The target was chemosensory pili system protein ChpA, a sensor histidine kinase/response regulator from Thermosporothrix, possibly a single domain of it. The starting binder was a 116-residue nanobody.

Target sequence: MQRPIVVIDDSPTIRKILEVTLRRAGYPVTTFPDGVLALKTLLNEPVEPIPSLFILDIDLPQMNGFEIARYLKKKPVLSEVPLLFISRHCGVVQRLKARLLGAHSFLTKPFTTTCITATVSTLFQEIHNDEQTNSGPIVH

Starting design: EVKLVESGGGLVQPGGSLRLSCAASGSISDVVIEGWYRQTPGKQRDLVADILFNGIIDYGDSVKGRFTISRDNTKNTVYLQMNSLKPEDTAVYYCYGLFGGRGRYWGQGTQVTVSS

Modelled complex:
């Protein structure tokens, strides 16, 4: 089974936009409406398939996206899953916090479907390139 | 409604030890997370330690190896054992909890002062 993108956002509209857009681009998607449910699902059971990407809304009620990310990273099988934060707030402090948590990217709401698709595609391409050696097989 | 009460703070010399307790009372169900934050004057509250519902523990970088968090589920009490205390550990220590269906609660705080 292909590894799903996991979306955590309390907005039904945003969850639907991300779900439809990313599925149309060929990515399986699982969504959660809140962080507590997401953590209980992802941390209490074996995670299969392991997600390919977490898309986390920073501005969630009860538990913000930074807190969720901190706990997800404590589970070893999830700690290397890339992070994309989304937020209505684009301030320097928010971006710095995201970088300190090892986020691979940050999107500001509102965003277009083209922007979502391009961001996710670029993120996966960059991860793939970073996993390869610089000595390419042709030259060596 | 949930009420959190801290105890065990006080004055201690550098290198000393203290044990904080946080007793939770009221309608306690579905404990998601419990832990401790601390605050020095003029700063935001910083994570000291917490325990997630599945037993995962996290520590703030400045306290790793010196502080130990534990939980007694039969007493609904969370403990923070603080060893090798430094003047930098001087702060008001707040217990906190997140309870499913009820939200986030904070204790009143207990002062810890480490003075040479």
């Amino acid at each position: 089974m292909q590894r799903p993108i996991v979306v955590i956002d309390d907005s039904p509209t945003i969850r639907k936009i991300l779900e439809v857009t990313l599925r149309r681009a060929g990515y399986p998607v699982t969504t959660f409406p809140d962080g507590v449910l997401a953590l209980k699902t992802l941390l209490n059971e074996p995670v299969e398939p392991i997600p390919s990407l977490f898309i986390l809304d920073i501005d969630l009620p009860q538990m913000n996206g930074f807190e969720i990310a901190r706990y997800l990273k404590k589970k070893p099988v999830l700690s290397e899953v890339p992070l994309l934060f989304i937020s209505r707030h684009c301030g320097v402090v928010q971006r710095l916090k995201a970088r300190l948590l090892g986020a691979h990217s940050f999107l500001t709401k509102p965003f277009t479907t083209t922007c979502i698709t391009a961001t996710v595609s670029t993120l996966f391409q960059e991860i793939h390139n970073d996993e390869q050696t610089n000595s390419g097989p042709i030259v060596h | 409604e949930v009420k959190l009460v801290e105890s065990g703070g006080g004055l201690v010399q550098p290198g000393g030890s203290l044990r904080l307790s946080c007793a939770a009372s009221g309608s306690i169900s579905d404990v998601v997370i419990e832990g401790w934050y601390r605050q020095t004057p003029g700063k935001q509250r910083d994570l000291v330690a917490d325990i997630l519902f599945n037993g995962i523990i996290d520590y703030g970088d400045s306290v790793k190896g010196r502080f130990t968090i534990s939980r007694d589920n039969t007493k609904n009490t969370v403990y923070l054992q603080m060893n090798s205390l430094k003047p930098e550990d001087t702060a008001v220590y707040y217990c906190y909890g997140l309870f499913g269906g009820r939200g986030r609660y904070w204790g009143q705080g207990t002062q810890v002062t480490v003075s040479s």

Structures and binding effects here were all inferred by computation, and none was observed experimentally. Numbering runs sequentially along each chain, without an antibody scheme.

The nanobody sat mainly against the target's helices. In CDR1, Asp30 formed a salt bridge with target Lys40, Val32 lay against Val36, and Ile33 against Tyr71. CDR2 stretched from the target's Leu39, Lys40 and Leu43 to its Arg70, Tyr71 and Lys74. From CDR3, Arg104 reached target Glu67 and the loop residue Gln62. Every edit was made on the binder, starting from the best design so far, the incumbent.

## Trial 1: CDR2

Asp50Thr, Leu52Phe and Asn54Asp came together. Asp50 had a salt bridge to target Arg70 and a hydrogen bond to Tyr71, Leu52 rested on Tyr71, and Asn54 hydrogen-bonded to the target's Leu43 backbone.

When these edits were introduced, predicted binding weakened greatly, and no reliable pose emerged. Losing the salt bridge or crowding Tyr71 could have been responsible. The starting design remained the incumbent.

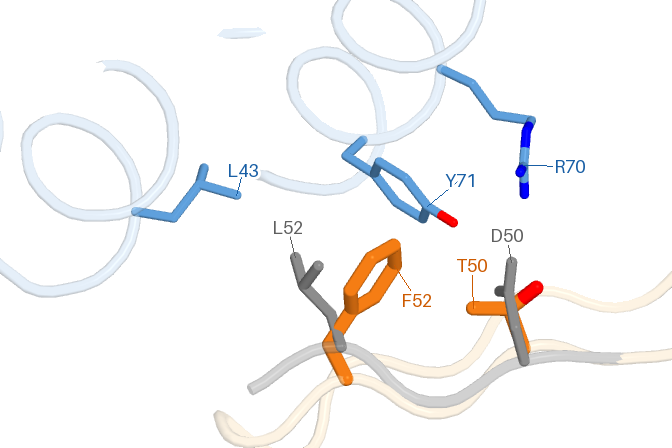
Leu52Phe and Asp50Thr, overlaid on the earlier pose near target Leu43, Arg70 and Tyr71, with old side chains gray, new ones orange and target residues blue. Each close-up shows one of several predicted models, with close polar atoms joined by dashes; the text follows the consensus of the predictions, so the two can differ.

## Trial 2: CDR1 and CDR2

The edits were Val32Ile, Ile33Val, Leu52Met and Ile56Ser. Val32 had touched target Val36, Ile33 and Leu52 had touched Tyr71, and Ile56 lay along Lys74.

The sequence containing them was predicted to bind more loosely and was set aside. Ile32 added contact with target Lys40, Val33 and Met52 stayed on Tyr71, and Ser56 only grazed Lys74. Reduced packing may have contributed, but no edit was isolated.

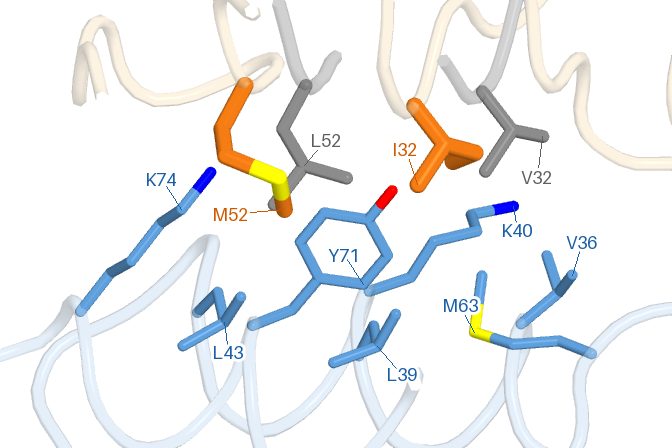
Val32Ile and Leu52Met among target residues including Val36, Lys40 and Tyr71.

## Trial 3: all three CDRs

This trial combined Val32Glu, Ile33Pro, Asp58Glu and Arg104Asn. Val32 and Ile33 had covered target Val36 and Tyr71. Asp58 formed salt bridges with target Arg70 and Lys74, while Arg104 paired with Glu67 and hydrogen-bonded to the Gln62 backbone.

Given these edits, the model expected sharply diminished binding and could not place the binder with confidence. A charge beside a nonpolar residue, a backbone-restricting proline and a lost salt bridge were all plausible costs. The incumbent stayed.

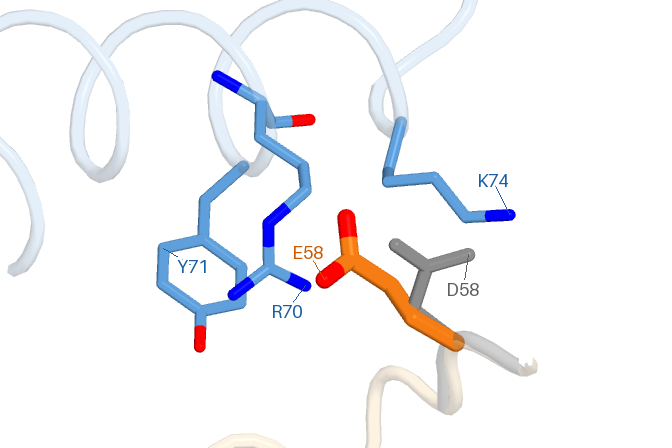
Asp58Glu, overlaid on the earlier pose beside target Arg70, Tyr71 and Lys74.

## Trial 4: CDR2 and CDR3

Phe53Ile, Asn54Leu, Ile56Val and Tyr96Ile were tried together. Phe53 had lain across target Leu39 and Lys40, Asn54 bonded to the Leu43 backbone, Ile56 touched Lys74, and Tyr96 brushed Tyr71.

For this binder, the set was predicted to hinder binding severely and was dropped. No dependable pose was found. Isoleucine lacks phenylalanine's broad flat face, and leucine has no side-chain hydrogen bonding, so the hold on that helix may have loosened.

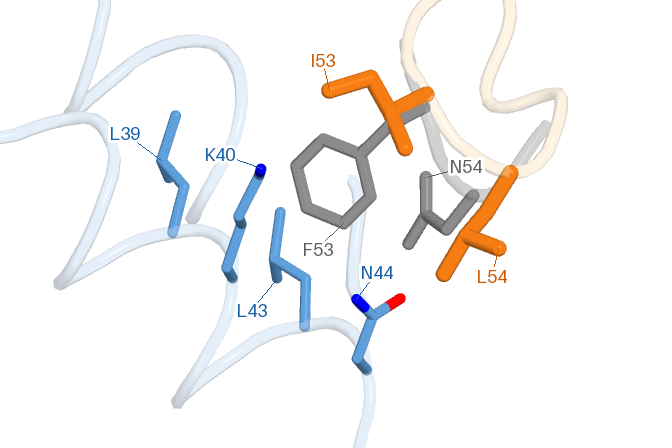
Phe53Ile and Asn54Leu, overlaid on the earlier pose near target Leu39, Lys40, Leu43 and Asn44.

## Trial 5: CDR2 and Arg104

The edits were Leu52Phe, Ile56Gln, Asp58Tyr and Arg104Asn. Leu52 and Ile56 had rested on target Tyr71 and Lys74, Asp58 paired with Arg70 and Lys74, and Arg104 held Glu67 and Gln62.

With these in the incumbent, modelled binding was much weaker and the pose was uncertain. Two charged partners had been removed and two aromatic rings added, so several causes were possible. Nothing was kept.

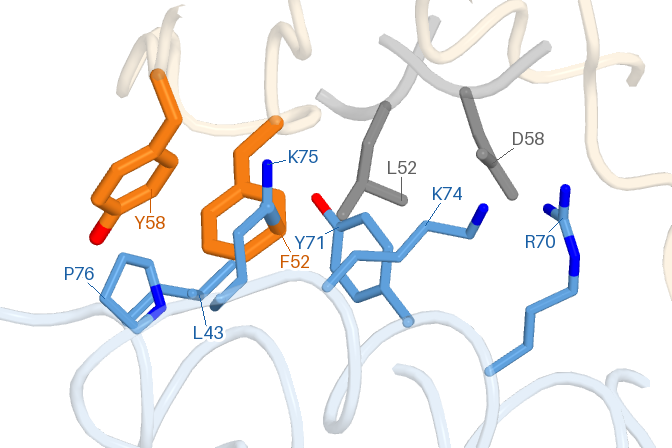
Leu52Phe and Asp58Tyr near target residues including Arg70, Tyr71 and Lys74.

## Trial 6: CDR1 and CDR2

Asp30Ser, Val32Ile, Phe53Trp and Asp58Ile came next. Asp30 had paired with target Lys40 and Asp58 with Arg70 and Lys74. Val32 touched target Val36, and Phe53 covered Leu39 and Lys40.

This sequence was predicted to bind far more loosely, with no trustworthy pose, and was discarded. Removing two acids opposite a basic surface may have mattered, as may tryptophan's bulk.

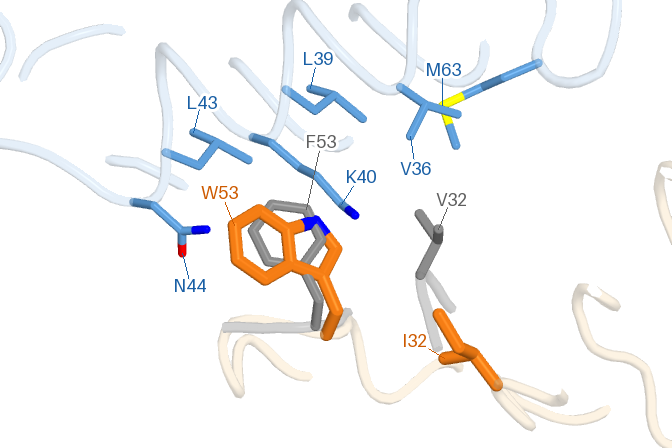
Phe53Trp and Val32Ile, overlaid on the earlier pose near target residues including Val36, Leu39 and Lys40.

## Trial 7: position 50

Asp50Lys was made alone. The aspartate had paired with target Arg70 and both hydrogen-bonded to and leaned on Tyr71.

Given this edit, the model expected greatly diminished binding and offered no credible pose. Lysine would put a longer, positive side chain beside target Arg70, probably turning attraction into repulsion. Asp50 was retained.

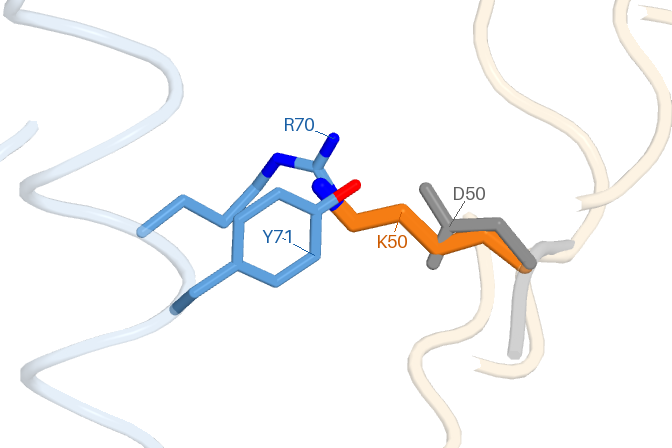
Asp50Lys, overlaid on the earlier pose beside target Arg70 and Tyr71.

## Trial 8: position 33

Ile33Val removed one carbon from a side chain that had rested on target Tyr71.

For this binder, the edit was predicted to help binding, and the variant became the incumbent. Val33 made only faint contact with target Met63 and Tyr71, which did not explain the gain. The same edit had been part of the unfavorable set in trial 2, a reminder that a group's result need not apply to each member.

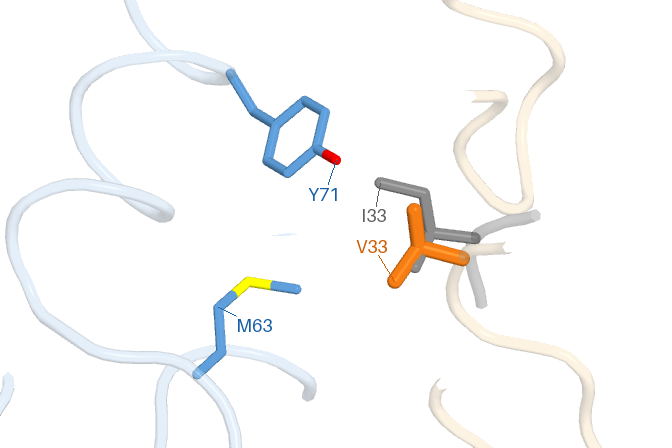
Ile33Val beside target Met63 and Tyr71.

## Trial 9: CDR2 and CDR3

Leu52Arg, Gly103Lys and Arg104Tyr were combined. Leu52 had touched target Tyr71, Gly103 skimmed Gln62, and Arg104 formed a salt bridge with Glu67.

When they entered the incumbent, predicted binding weakened greatly and no convincing pose remained. Placing a charge in a nonpolar contact and removing target Glu67's partner were both plausible causes. The Val33 design stayed.

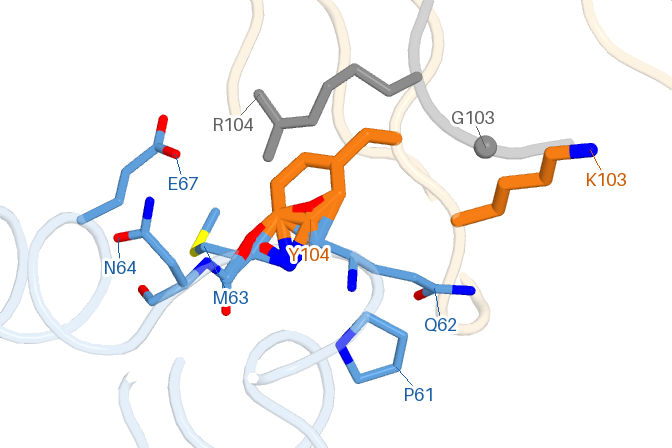
Arg104Tyr and Gly103Lys near target residues including Gln62, Met63 and Glu67.

## Trial 10: position 58

Asp58Asn exchanged an acid for an amide of similar size. Asp58 had formed salt bridges with target Arg70 and Lys74 and lain against the lysine.

The sequence containing it was predicted to bind more loosely and was not adopted. Asn58 rested on target Arg70, but both salt bridges were gone. Because the shape had changed so little, the lost charge was the likely cost.

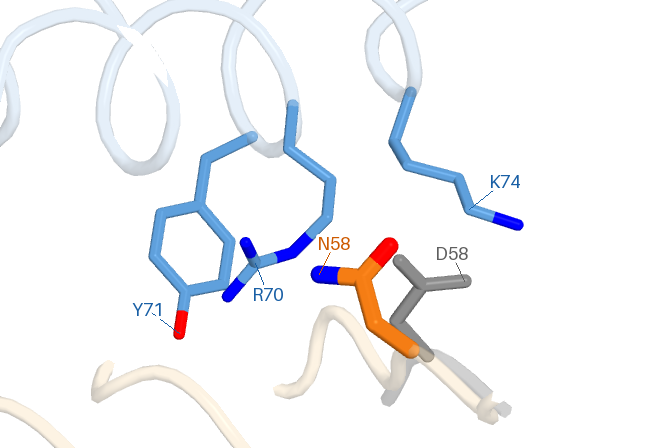
Asp58Asn beside target Arg70, Tyr71 and Lys74.

## Trial 11: CDR1 and Ile57

The edits were Asp30His, Val33Ile and Ile57Thr, the second restoring the starting residue. Asp30 had paired with target Lys40, Val33 lightly touched Met63 and Tyr71, and Ile57 grazed Lys74.

Given the three, the model expected improved binding, and they formed the new incumbent. His30 had no consistent contact, Ile33 settled against target Met63 and Tyr71, and Thr57 made a backbone hydrogen bond with Lys74. Binder Val32 also reached Met63. Binder Asp50 gained a backbone hydrogen bond with Tyr71, although it came close to the like charge of target Glu67.

Closer seating may have outweighed that repulsion and the lost salt bridge. No edit could be credited alone, particularly since valine had been favored at position 33 in trial 8.

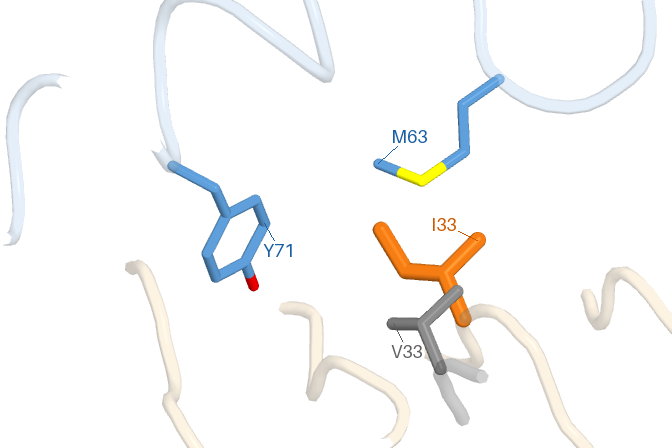
Val33Ile beside target Met63 and Tyr71.

## Trial 12: Ile56 and CDR3

Ile56Gly, Tyr96Phe and Arg104Tyr were introduced together. Ile56 had lain on target Tyr71 and Lys74, Tyr96 brushed Glu67, and Arg104 held Glu67 and the Gln62 backbone.

For this binder, they were predicted to hinder binding severely, leaving its placement unresolved. Glycine removed a packing side chain and may have loosened CDR2, while Tyr104 could not supply the salt bridge. The incumbent was unchanged.

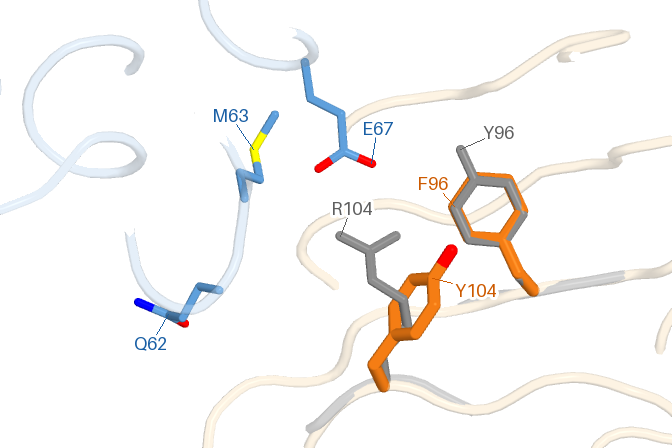
Arg104Tyr and Tyr96Phe, overlaid on the earlier pose near target Gln62, Met63 and Glu67.

## Trial 13: all three CDRs

This trial made Val32Leu, Leu52Phe, Asp58Glu and Leu98His. Target Met63 was shared by three of the old residues: Val32 also touched Val36, Leu52 also touched Leu39 and Tyr71, and Leu98 also touched Gln62. Asp58 engaged target Arg70, Tyr71 and Lys74.

With these edits in the incumbent, computed binding was much weaker, and no reliable pose was obtained. All four side chains grew, which may have overfilled the interface. None was carried forward.

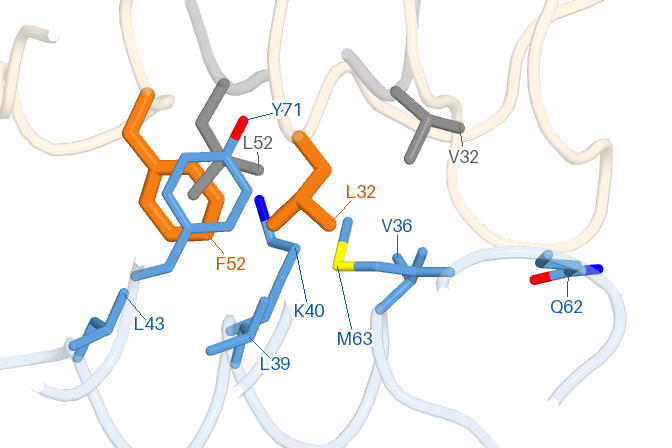
Leu52Phe and Val32Leu among target residues including Val36, Leu39, Met63 and Tyr71.

## Trial 14: position 98

Leu98Asn put a polar side chain where leucine had rested on target Gln62 and Met63.

This sequence was predicted to bind far more loosely and was rejected. The pose moved, and Asn98 found no lasting partner. Binder Val32 left target Val36, Ile33 left Tyr71, and Arg104 lost its bond to the Gln62 backbone. A nonpolar contact with this loop apparently helped to position the whole binder.

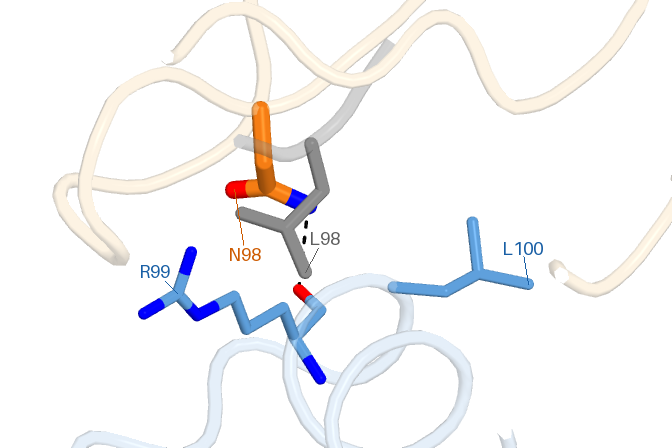
Leu98Asn, with the old binder overlaid on the new pose, near target Arg99 and Leu100.

## Trial 15: CDR2 and Leu98

Ile51Thr, Leu52Phe and Leu98Phe were combined. Ile51 had only skimmed target Tyr71, Leu52 sat against Leu39, Met63 and Tyr71, and Leu98 against Gln62 and Met63.

Given these edits, the model expected sharply diminished binding and could not settle on a pose. Two new rings near target Met63 may have been too bulky, though the edits were not separated. The incumbent stood.

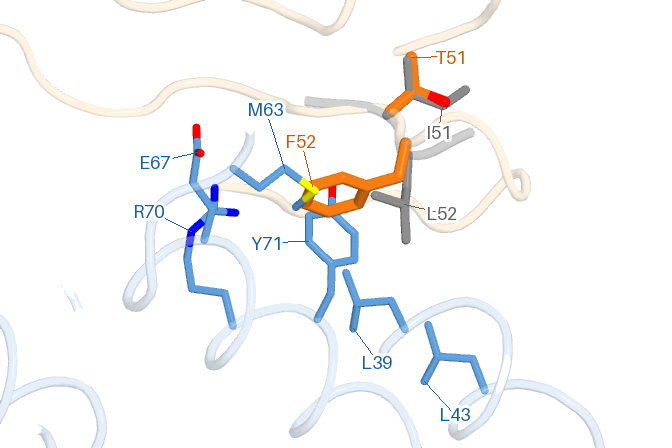
Leu52Phe and Ile51Thr, overlaid on the earlier pose near target residues including Leu39, Met63 and Tyr71.

## Trial 16: one edit in each CDR

The edits were Ile33Leu, Asp58Thr and Leu98Val. Ile33 had touched target Met63 and Tyr71, and Leu98 had touched Gln62 and Met63. Asp58 had its two salt bridges to target Arg70 and Lys74, plus packing and a backbone hydrogen bond with Tyr71.

For this binder, the set was predicted to be roughly binding-neutral, so the incumbent stayed. Leu33 added contact with target Glu67, while Val98 kept only Gln62. Thr58 hydrogen-bonded to Arg70 and lay against Arg70, Tyr71 and Lys74. The new contacts may have offset the lost salt bridges, suggesting that charge at position 58 was useful but replaceable in this combination.

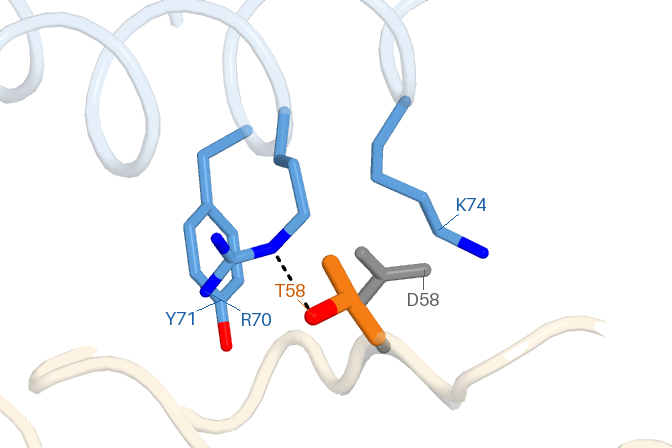
Asp58Thr beside target Arg70, Tyr71 and Lys74.

## Trial 17: position 52

Leu52Phe was made by itself, at the residue contacting target Leu39, Met63 and Tyr71.

When it was introduced into the incumbent, predicted binding weakened greatly, with no dependable pose. The space probably could not take a rigid ring, whereas flexible methionine had preserved a pose in trial 2. This edit may thus have been enough to account for trials 1, 5, 13 and 15, which says little about its companions there. Leu52 was retained.

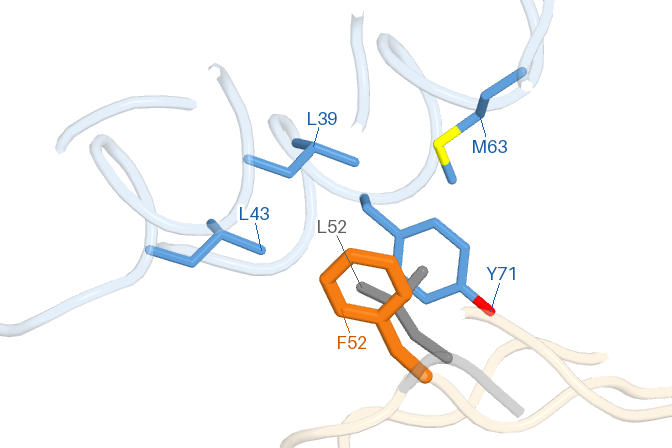
Leu52Phe among target Leu39, Leu43, Met63 and Tyr71.

## Trial 18: CDR1 and CDR2

Val32Ile, Ile33Leu, Ile56Ser and Thr57Ile came together. Val32 had touched target Val36 and Met63, Ile33 touched Met63 and Tyr71, Ile56 lay on Tyr71 and Lys74, and Thr57 had a backbone hydrogen bond with Lys74.

The sequence containing them was predicted to bind more tightly and became the incumbent. Ile32 and Ile57 kept their predecessors' contacts, Leu33 added target Glu67, and Ser56 touched only Tyr71. Binder Asp58 gained packing against Lys74, and Asp50 no longer sat close to Glu67. Fuller CDR1 packing and reduced repulsion may have helped. Val32Ile and Ile56Ser had also appeared in trial 2, so the gain could be assigned only to the combination.

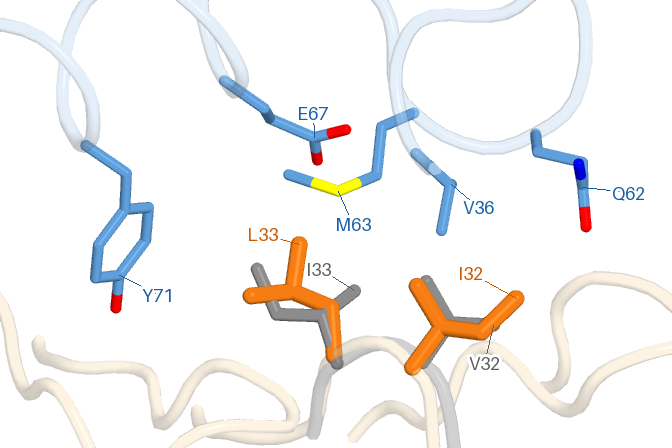
Val32Ile and Ile33Leu near target Val36, Gln62, Met63, Glu67 and Tyr71.

## What the target favors

The trial 18 design was the overall best, with a confidently modelled interface and far better predicted binding than the start. Its net edits were Asp30His, Val32Ile, Ile33Leu and Ile56Ser.

Final design: EVKLVESGGGLVQPGGSLRLSCAASGSISHVILEGWYRQTPGKQRDLVADILFNGSIDYGDSVKGRFTISRDNTKNTVYLQMNSLKPEDTAVYYCYGLFGGRGRYWGQGTQVTVSS

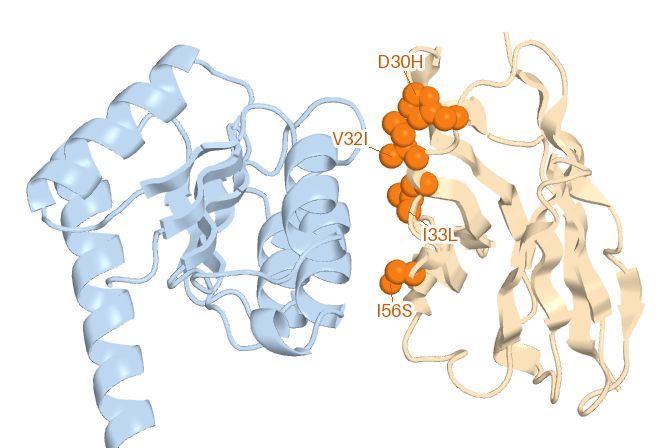
The final complex, with the target pale blue, the binder pale orange and side chains that differ from the start as orange spheres.

The predictions favored aliphatic side chains over the target patch formed by Val36, Leu39, Met63 and Tyr71, supplied by binder Ile32, Leu33, Leu52 and Leu98. Position 33 accepted valine, isoleucine or leucine, depending on its company. Phenylalanine at 52 and asparagine at 98 were each strongly disfavored on their own.

The target's Arg70 and Lys74 favored acidic partners. Binder Asp50 paired with Arg70 and hydrogen-bonded to Tyr71, and reversing its charge was heavily penalized. Asp58 bridged both basic residues and was preferred to asparagine, although threonine was tolerated alongside other edits. The salt bridge from binder position 30 to target Lys40 was dispensable, and position 56 could be as small as serine.

Binder Phe53, on target Val36, Leu39 and Lys40, and Arg104, on Glu67 and the Gln62 backbone, also seemed worth keeping, though they were only ever replaced in groups. Overall, the predictions favored modest aliphatic adjustments with the central charge pairs intact, and argued against extra bulk at 52, a small polar residue at 98 or a positive charge facing target Arg70.